Biochemist: What surface does this minibinder cover on its target, the nitrite reductase/ring-hydroxylating ferredoxin subunit from Actinomycetes?

The target sequence is MTTARMHDVCATDDIAPGSMRLVQVGSTPVLLLRGTNGEFRALRNSCAHMGAALSEGRFQTKMDSDGNGSYQVSDHDEVIRCPWHGYEFDIDSGQCAGDGRVRVKAYQVTTEGGRVLIGR

The starting binder is QPPPGFNMPFKDPEERVRFHDEVHDAADERTDREAARRGLKTDAEIGRLWEEIFGRTAEEYKRRYRQ

In silico complex, binder last:
């Protein structure tokens, strides 16, 4: 029997859209990201390649994908880029751009009463 | 200069991901038990414990992989 336990980790207002924060879900370090659309995502804070802390990397948002003056295709996903080798993981699915066999675990996230809850 | 990750001769990326996930899952569970046993309360204490347990757990799994 496995029942995901929801952990209250922060207020929704603690994290601005386009930002991320390392939180503890029980004893587990989890990377909490808020997309520019305001929705929350949660990923294992460890790059699936060599184990680098993704919290040390760069959250590339749709605003950043404009390349500081460059236009990009409107269907561009938001990613977290690993600090060591530049692997990029889709914040929604945890899948690596460029190699669908590589992924990081994504955790269930919901909001309730102004709080962010993560299931583990 | 690659740091502590999993510099193992994995057959393919899927094997690396499974190994990585297994070590993390084990470390998470082990840390939950130990933190509760010690009565740790702060994120800082629990985070330091997790790093310690993860290191030991990773070495254990690496040894088993080579067998």
């Amino acid at each position: 029997m496995t029942t995901a336990r929801m952990h209250d980790v922060c207020a929704t207002d603690d994290i601005a859209p386009g930002s991320m924060r390392l939180v503890q879900v029980g004893s587990t370090p989890v990377l909490l990201l808020r997309g520019t659309n305001g929705e929350f995502r949660a990923l294992r804070n460890s790059c699936a390649h060599m184990g680098a802390a993704l919290s040390e990397g760069r959250f590339q948002t749709k605003m950043d994908s404009d390349g500081n003056g460059s236009y990009q295709v409107s269907d561009h996903d938001e990613v977290i880029r690993c600090p060591w080798h530049g692997y990029e993981f889709d914040i929604d699915s945890g899948q690596c751009a460029g190699d669908g066999r590589v992924r990081v675990k994504a955790y269930q996230v919901t909001t309730e009463g102004g709080r962010v809850l993560i299931g583990r | 200069q690659p740091p502590p990750g999993f510099n193992m001769p994995f057959k393919d990326p899927e094997e690396r991901v499974r190994f990585h996930d297994e070590v993390h899952d084990a470390a998470d569970e082990r840390t939950d038990r130990e933190a509760a046993r010690r009565g740790l309360k702060t994120d800082a204490e629990i985070g330091r414990l997790w790093e310690e347990i993860f290191g030991r757990t990773a070495e254990e799994y690496k040894r088993r992989y080579r067998q």

Structural biologist: It covers mostly loops, rich in arginine, along with a few strand residues. The binder's first helix runs from target R101 past R44 to S27. Its second helix lies by target Q24 and P29, and its N-terminal loop reaches target W84. All structures and binding changes here are computed predictions, with none measured in the lab.

Biochemist: How does N7R/D25E compare with the starting design, our reference, in predicted affinity?

Structural biologist: It falls short. In the binder's loop, N7 grazes target M50, whereas R7 finds no lasting partner. On the first helix, the longer E25 keeps the salt bridge to target R44 and also reaches target K105. That extra pairing does not yield a better mutant, and neither mutation can be blamed alone.

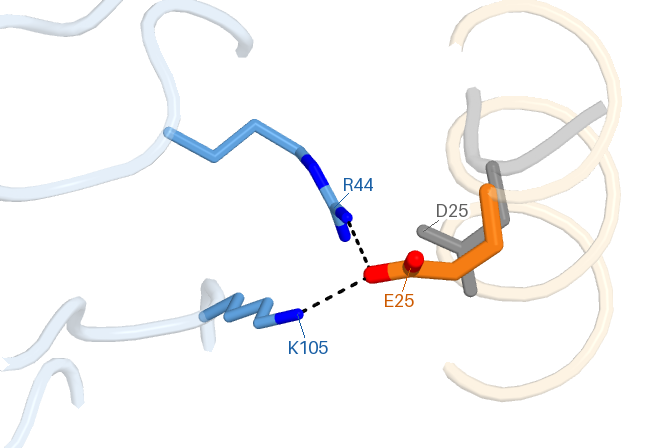
D25E with target R44 and K105, showing the old side chain in gray, the new one in orange and target residues in blue. Throughout, dashed lines are the polar contacts of just the one model drawn; the text goes by what most predictions agree on, which may be fewer bonds.

Biochemist: Would V17L/W50F be expected to make binding worse or better?

Structural biologist: Worse. In the reference, V17 on the first helix rests against target R103, and W50 on the second against target P29. The mutant cannot be placed reliably on the target. A reshaped side chain at 17 or a smaller ring at 50 might spoil the fit.

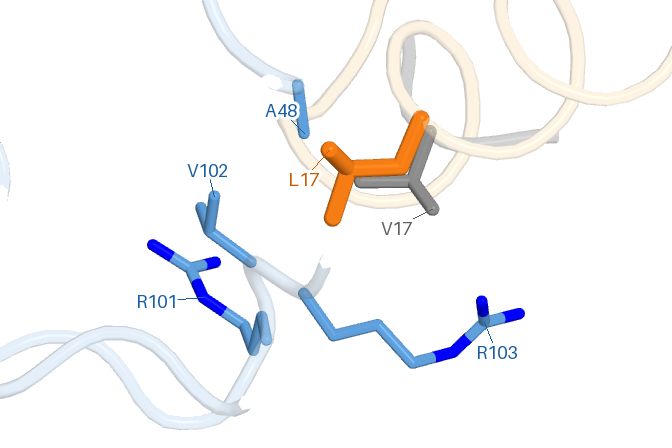
V17L laid onto the reference pose, with target A48, R101, V102 and R103.

Biochemist: Is predicted binding gained or reduced with D21M?

Structural biologist: Greatly reduced. D21, midway along the first helix, forms salt bridges with target R44 and R103. Methionine has no charge to offer them, and no dependable binding arrangement emerges. As this is a single mutation, I infer that the carboxylate between those arginines is an important anchor.

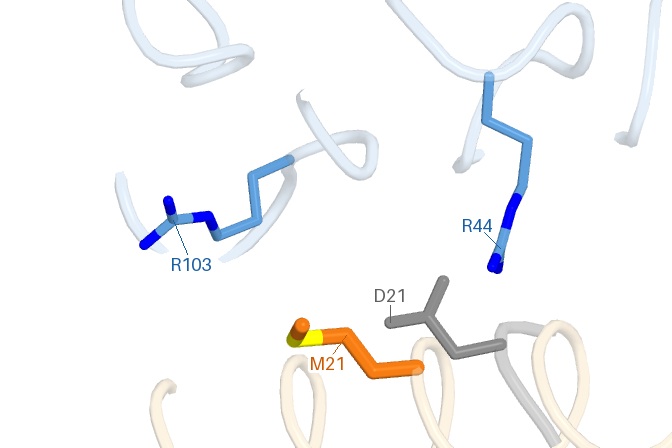
D21M with target R44 and R103.

Biochemist: Does E14P strengthen binding in the model?

Structural biologist: No, modelled binding gets weaker. Proline lies against target R101, as the glutamate does. Elsewhere, binder V17 gains target V102, but binder R16 and W50 lose their packing against target H49 and P29, respectively. Proline restricts the backbone, so it may shift how the first helix begins and how the binder sits.

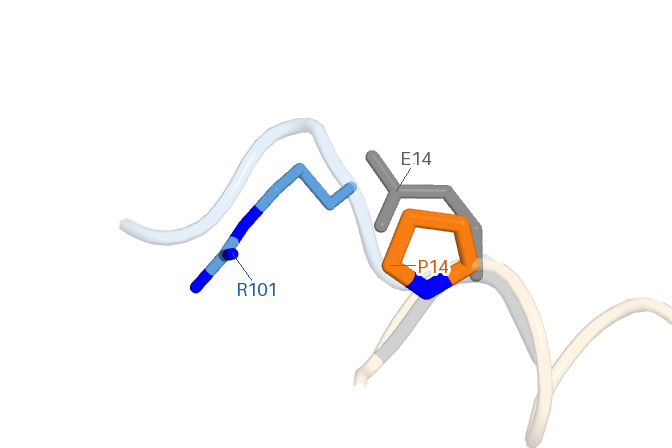
E14P with target R101.

Biochemist: Is P3L/V17I predicted to make the binder less effective?

Structural biologist: Yes, less effective. Loop residue P3 rests on target W84, while L3 instead meets target G51 and forms a backbone hydrogen bond with target M50. I17 keeps target R103 and adds V102. Losing proline's ring against the tryptophan may outweigh these gains, though the mutations are not separated.

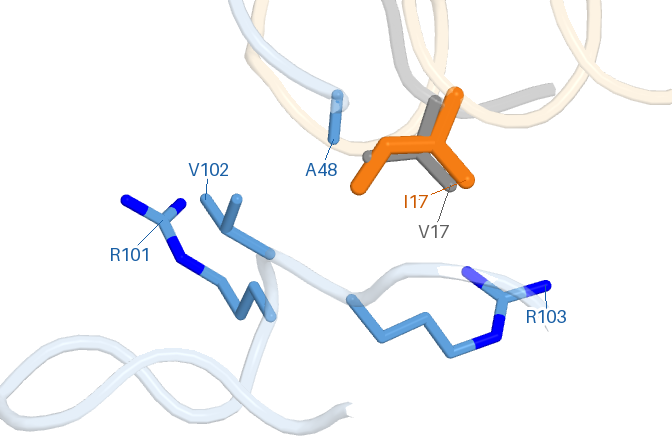
V17I with target A48, R101, V102 and R103.

Biochemist: Where does the computed affinity of H24G/D43T stand against the reference?

Structural biologist: Below it. H24 on the first helix lies against target R44 and S46 and hydrogen-bonds to that serine, whereas glycine hardly reaches R44. On the second helix, T43 keeps the aspartate's contact with target Q24. The binder's loop gains contacts around target M50, but binder D28 loses its backbone hydrogen bond to target S27. Glycine plausibly leaves a gap and loosens the helix, although D43T may contribute.

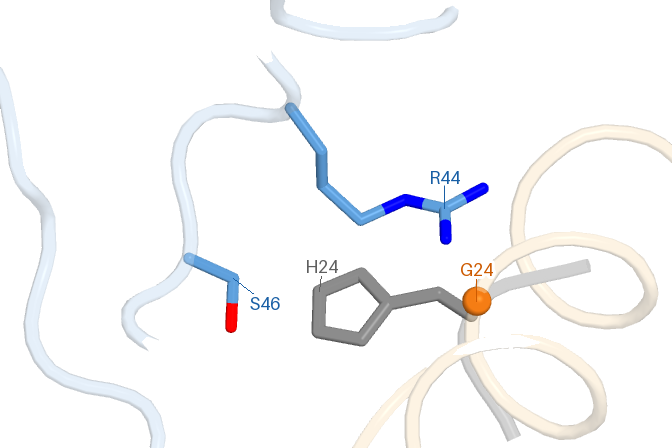
H24G with target R44 and S46.

Biochemist: Would D32M make predicted binding worse or better?

Structural biologist: Worse. D32, late in the first helix, hydrogen-bonds to the side chain and backbone of target S27 and pairs with target R120. Methionine cannot reproduce that side-chain chemistry, which probably explains why the mutant's placement is uncertain.

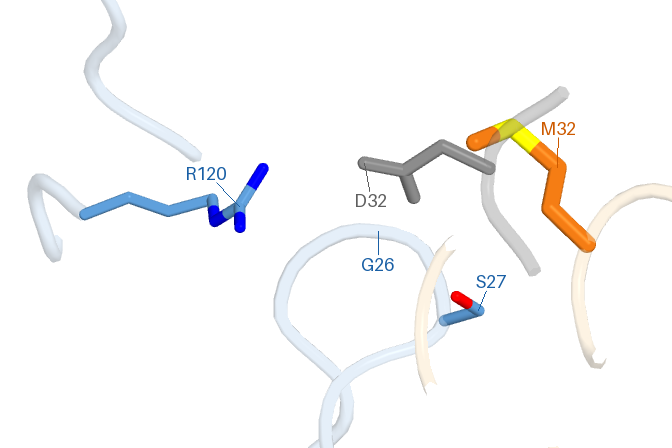
D32M with target G26, S27 and R120.

Biochemist: With V17L/H20F, is modelled binding gained or reduced?

Structural biologist: Reduced. L17 retains the valine's contact with target R103. H20, on the first helix, nestles against target S46 and A48 and hydrogen-bonds to S46 and the target's C47 backbone. Phenylalanine keeps only the S46 packing. This site seems to prefer a polar ring, but V17L also appears in an earlier weaker mutant and may share the cost.

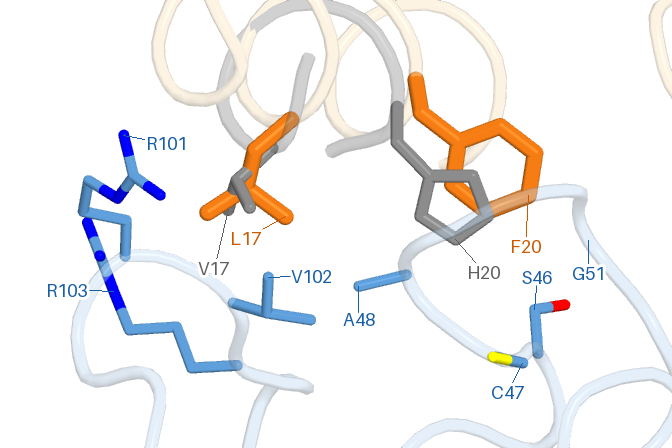
H20F and V17L with target S46, C47, A48 and R103.

Biochemist: Does H24E strengthen the predicted interaction?

Structural biologist: No, predicted binding gets far weaker. The histidine's contacts with target R44 and S46 give way to an unresolved arrangement. An acid might look attractive beside arginine, but binder D21, D25 and D28 already surround this position, so it may crowd too much negative charge together.

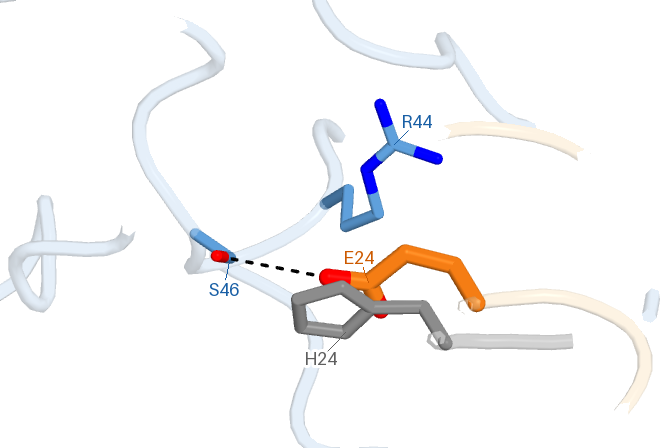
H24E with target R44 and S46.

Biochemist: Is R16A/H24G expected to render the binder less effective?

Structural biologist: Yes, less effective. R16 on the first helix lies along target H49 and hydrogen-bonds to its backbone, while alanine holds no stable contact. G24 again only brushes target R44, and binder D28 again loses its backbone bond to target S27. Both truncations remove contacts, so either could matter.

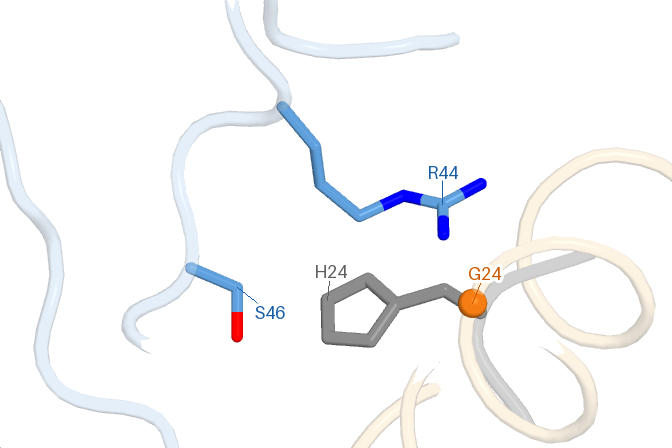
H24G with target R44 and S46.

Biochemist: How does I46K compare with the reference in predicted affinity?

Structural biologist: It outperforms it and becomes the new reference. At this second-helix position, both isoleucine and lysine lean on target S27, and binder D28 loses its backbone bond to that serine. The contacts do not explain the gain.

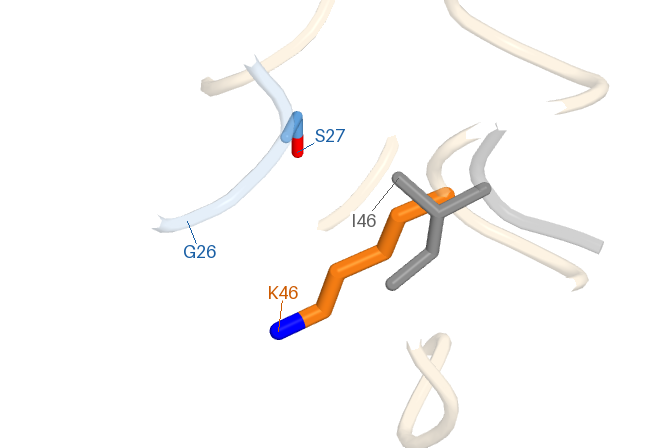
I46K with target G26 and S27.

Biochemist: On that background, would G5A/H24N make modelled binding worse or better?

Structural biologist: Better, so both mutations join I46K in the reference. Loop position 5 skims target M50 either way. N24 keeps the packing against target R44 but gives up target S46, while binder H20 gains a hydrogen bond to that serine's backbone. A smaller, neutral polar residue may let H20 settle differently, or alanine may stiffen the loop. The credit belongs to the pair.

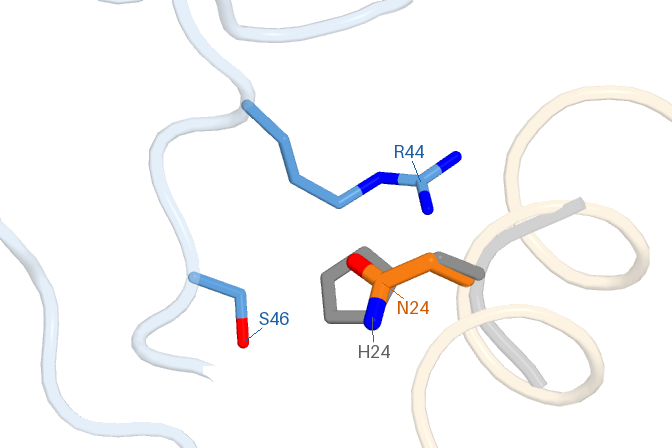
H24N with target R44 and S46.

Biochemist: Is computed binding gained or reduced with N7M/K46M?

Structural biologist: Neither; it is about unchanged, and the reference stays. M7 has less contact with target M50 than N7 does, and M46 meets target S27 much as lysine does. Binder P2 picks up target M50 and W84, and binder D32 adds a backbone bond to S27, while binder F6 leaves target G51. These shifts may offset each other.

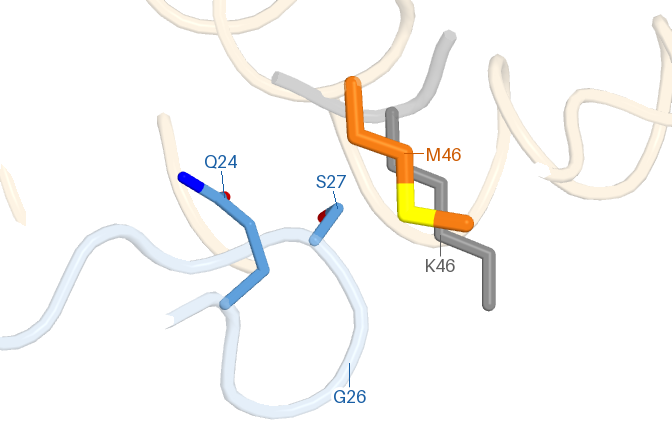
K46M with target Q24, G26 and S27.

Biochemist: Does D32S/D43L strengthen binding in the prediction?

Structural biologist: No, it is predicted to be far weaker, with no trustworthy placement. Serine is shorter than D32 and uncharged, so it cannot keep the salt bridge to target R120 and may miss the hydrogen bonds to target S27. Leucine puts a hydrophobic group by the target's polar Q24. The result agrees with D32M, though D43L could add to the damage.

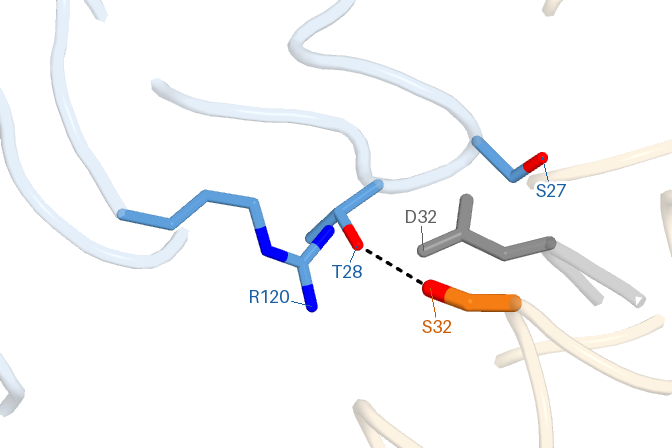
D32S with target S27, T28 and R120.

Biochemist: Does the reversion K46I make the binder less effective in the model?

Structural biologist: No, about equally effective, and K46 is retained. Isoleucine still touches target S27. Binder P2 gains target G51 and W84, as binder F6 loses G51. Lysine's earlier advantage does not show on this background, which argues against a specific need for its charge.

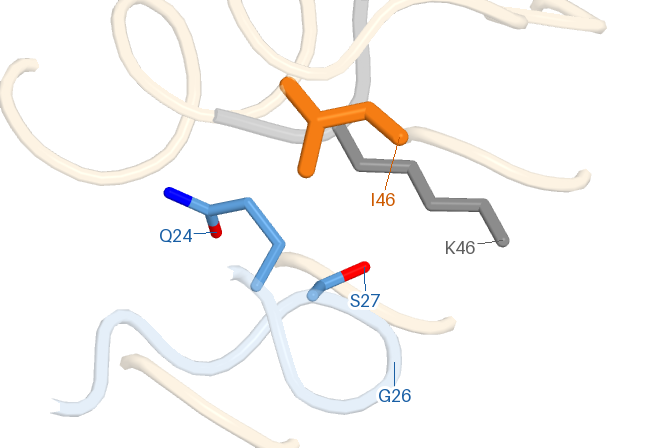
K46I with target Q24, G26 and S27.

Biochemist: How does the expected affinity of D21K/F54L compare with that of the reference?

Structural biologist: It falls short. K21 replaces a salt bridge to target R44 with a glancing contact between like charges. On the second helix, F54 grazes target S46, while leucine has no consistent partner. Binder A5 gains target W84. Losing the acid is the likely cost, given D21M, although the contacts do not say why this drop is smaller.

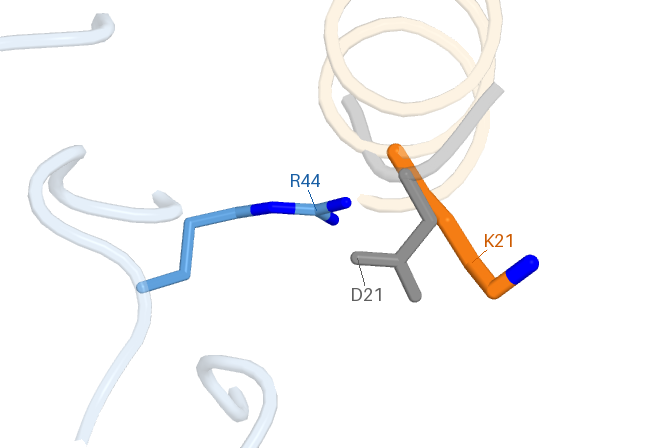
D21K with target R44.

Biochemist: Would F6L be predicted to bind worse or better?

Structural biologist: Neither, so the reference keeps F6. In the binder's loop, phenylalanine covers target M50 and G51, whereas leucine covers target H49 and M50. Binder P4 also meets M50, and binder A5 forms a backbone hydrogen bond with it. The loop seems able to rearrange without net benefit.

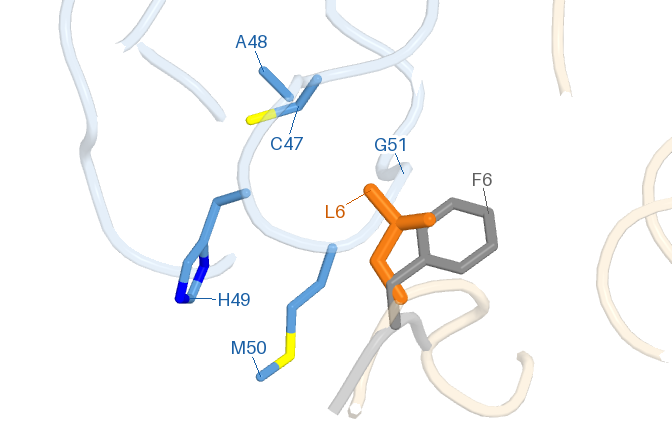
F6L with target H49, M50 and G51.

Biochemist: Is predicted binding gained or reduced with F6I/F54Y?

Structural biologist: Gained, and both mutations are kept. I6 gives up target G51 but stays against target M50 and adds a backbone-to-backbone hydrogen bond with it. Y54 only skims target S46 and G51. Binder A5 gains target W84, and binder H20 leaves S46 to hydrogen-bond with the backbones of target A48 and H49. Beta-branched isoleucine may favor an extended loop suited to backbone pairing, but the tyrosine's share cannot be separated.

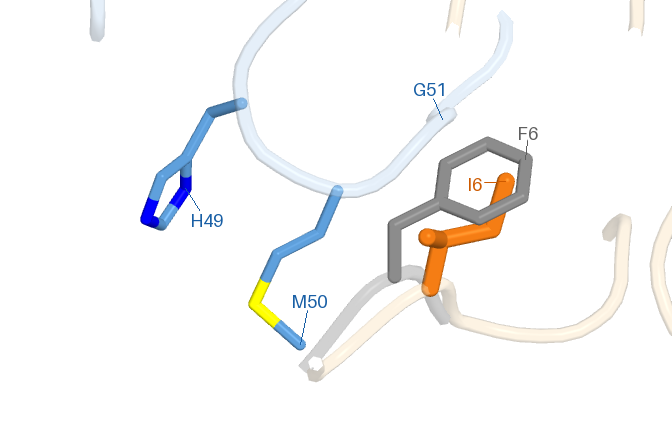
F6I with target H49, M50 and G51.

Biochemist: Which design is best overall?

Structural biologist: The one carrying G5A/F6I/H24N/I46K/F54Y. It is predicted to bind far better than the start, with a confidently modelled interface.

Its sequence is QPPPAINMPFKDPEERVRFHDEVNDAADERTDREAARRGLKTDAEKGRLWEEIYGRTAEEYKRRYRQ

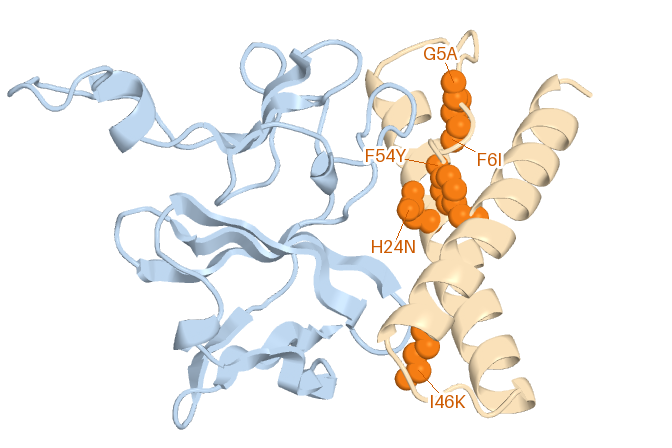
The final complex, with the target pale blue, the binder pale orange and side chains that differ from the start as orange spheres.

Biochemist: What does this target want from a binder?

Structural biologist: The predictions favor a first helix with well-placed acids: D21 between target R44 and R103, and D32 at target S27 and R120. Single mutations support these most directly, while binder D25 and D28 also pair with R44. They favor keeping binder R16 and H20 for hydrogen bonds to the target backbone around H49, a compact valine at 17, and a neutral polar residue such as asparagine at 24, although that evidence comes largely from paired mutations.

Around that helix, the favored binder sets P3 and A5 against target W84, I6 along target M50, and W50 on target P29, with tyrosine at 54. Binder position 46 accepts lysine, methionine or isoleucine once G5A/H24N is present. The predictions argue against removing the acids at 21 or 32, placing glutamate or probably glycine at 24, or introducing proline at 14. Added contacts alone do not reliably improve predicted binding.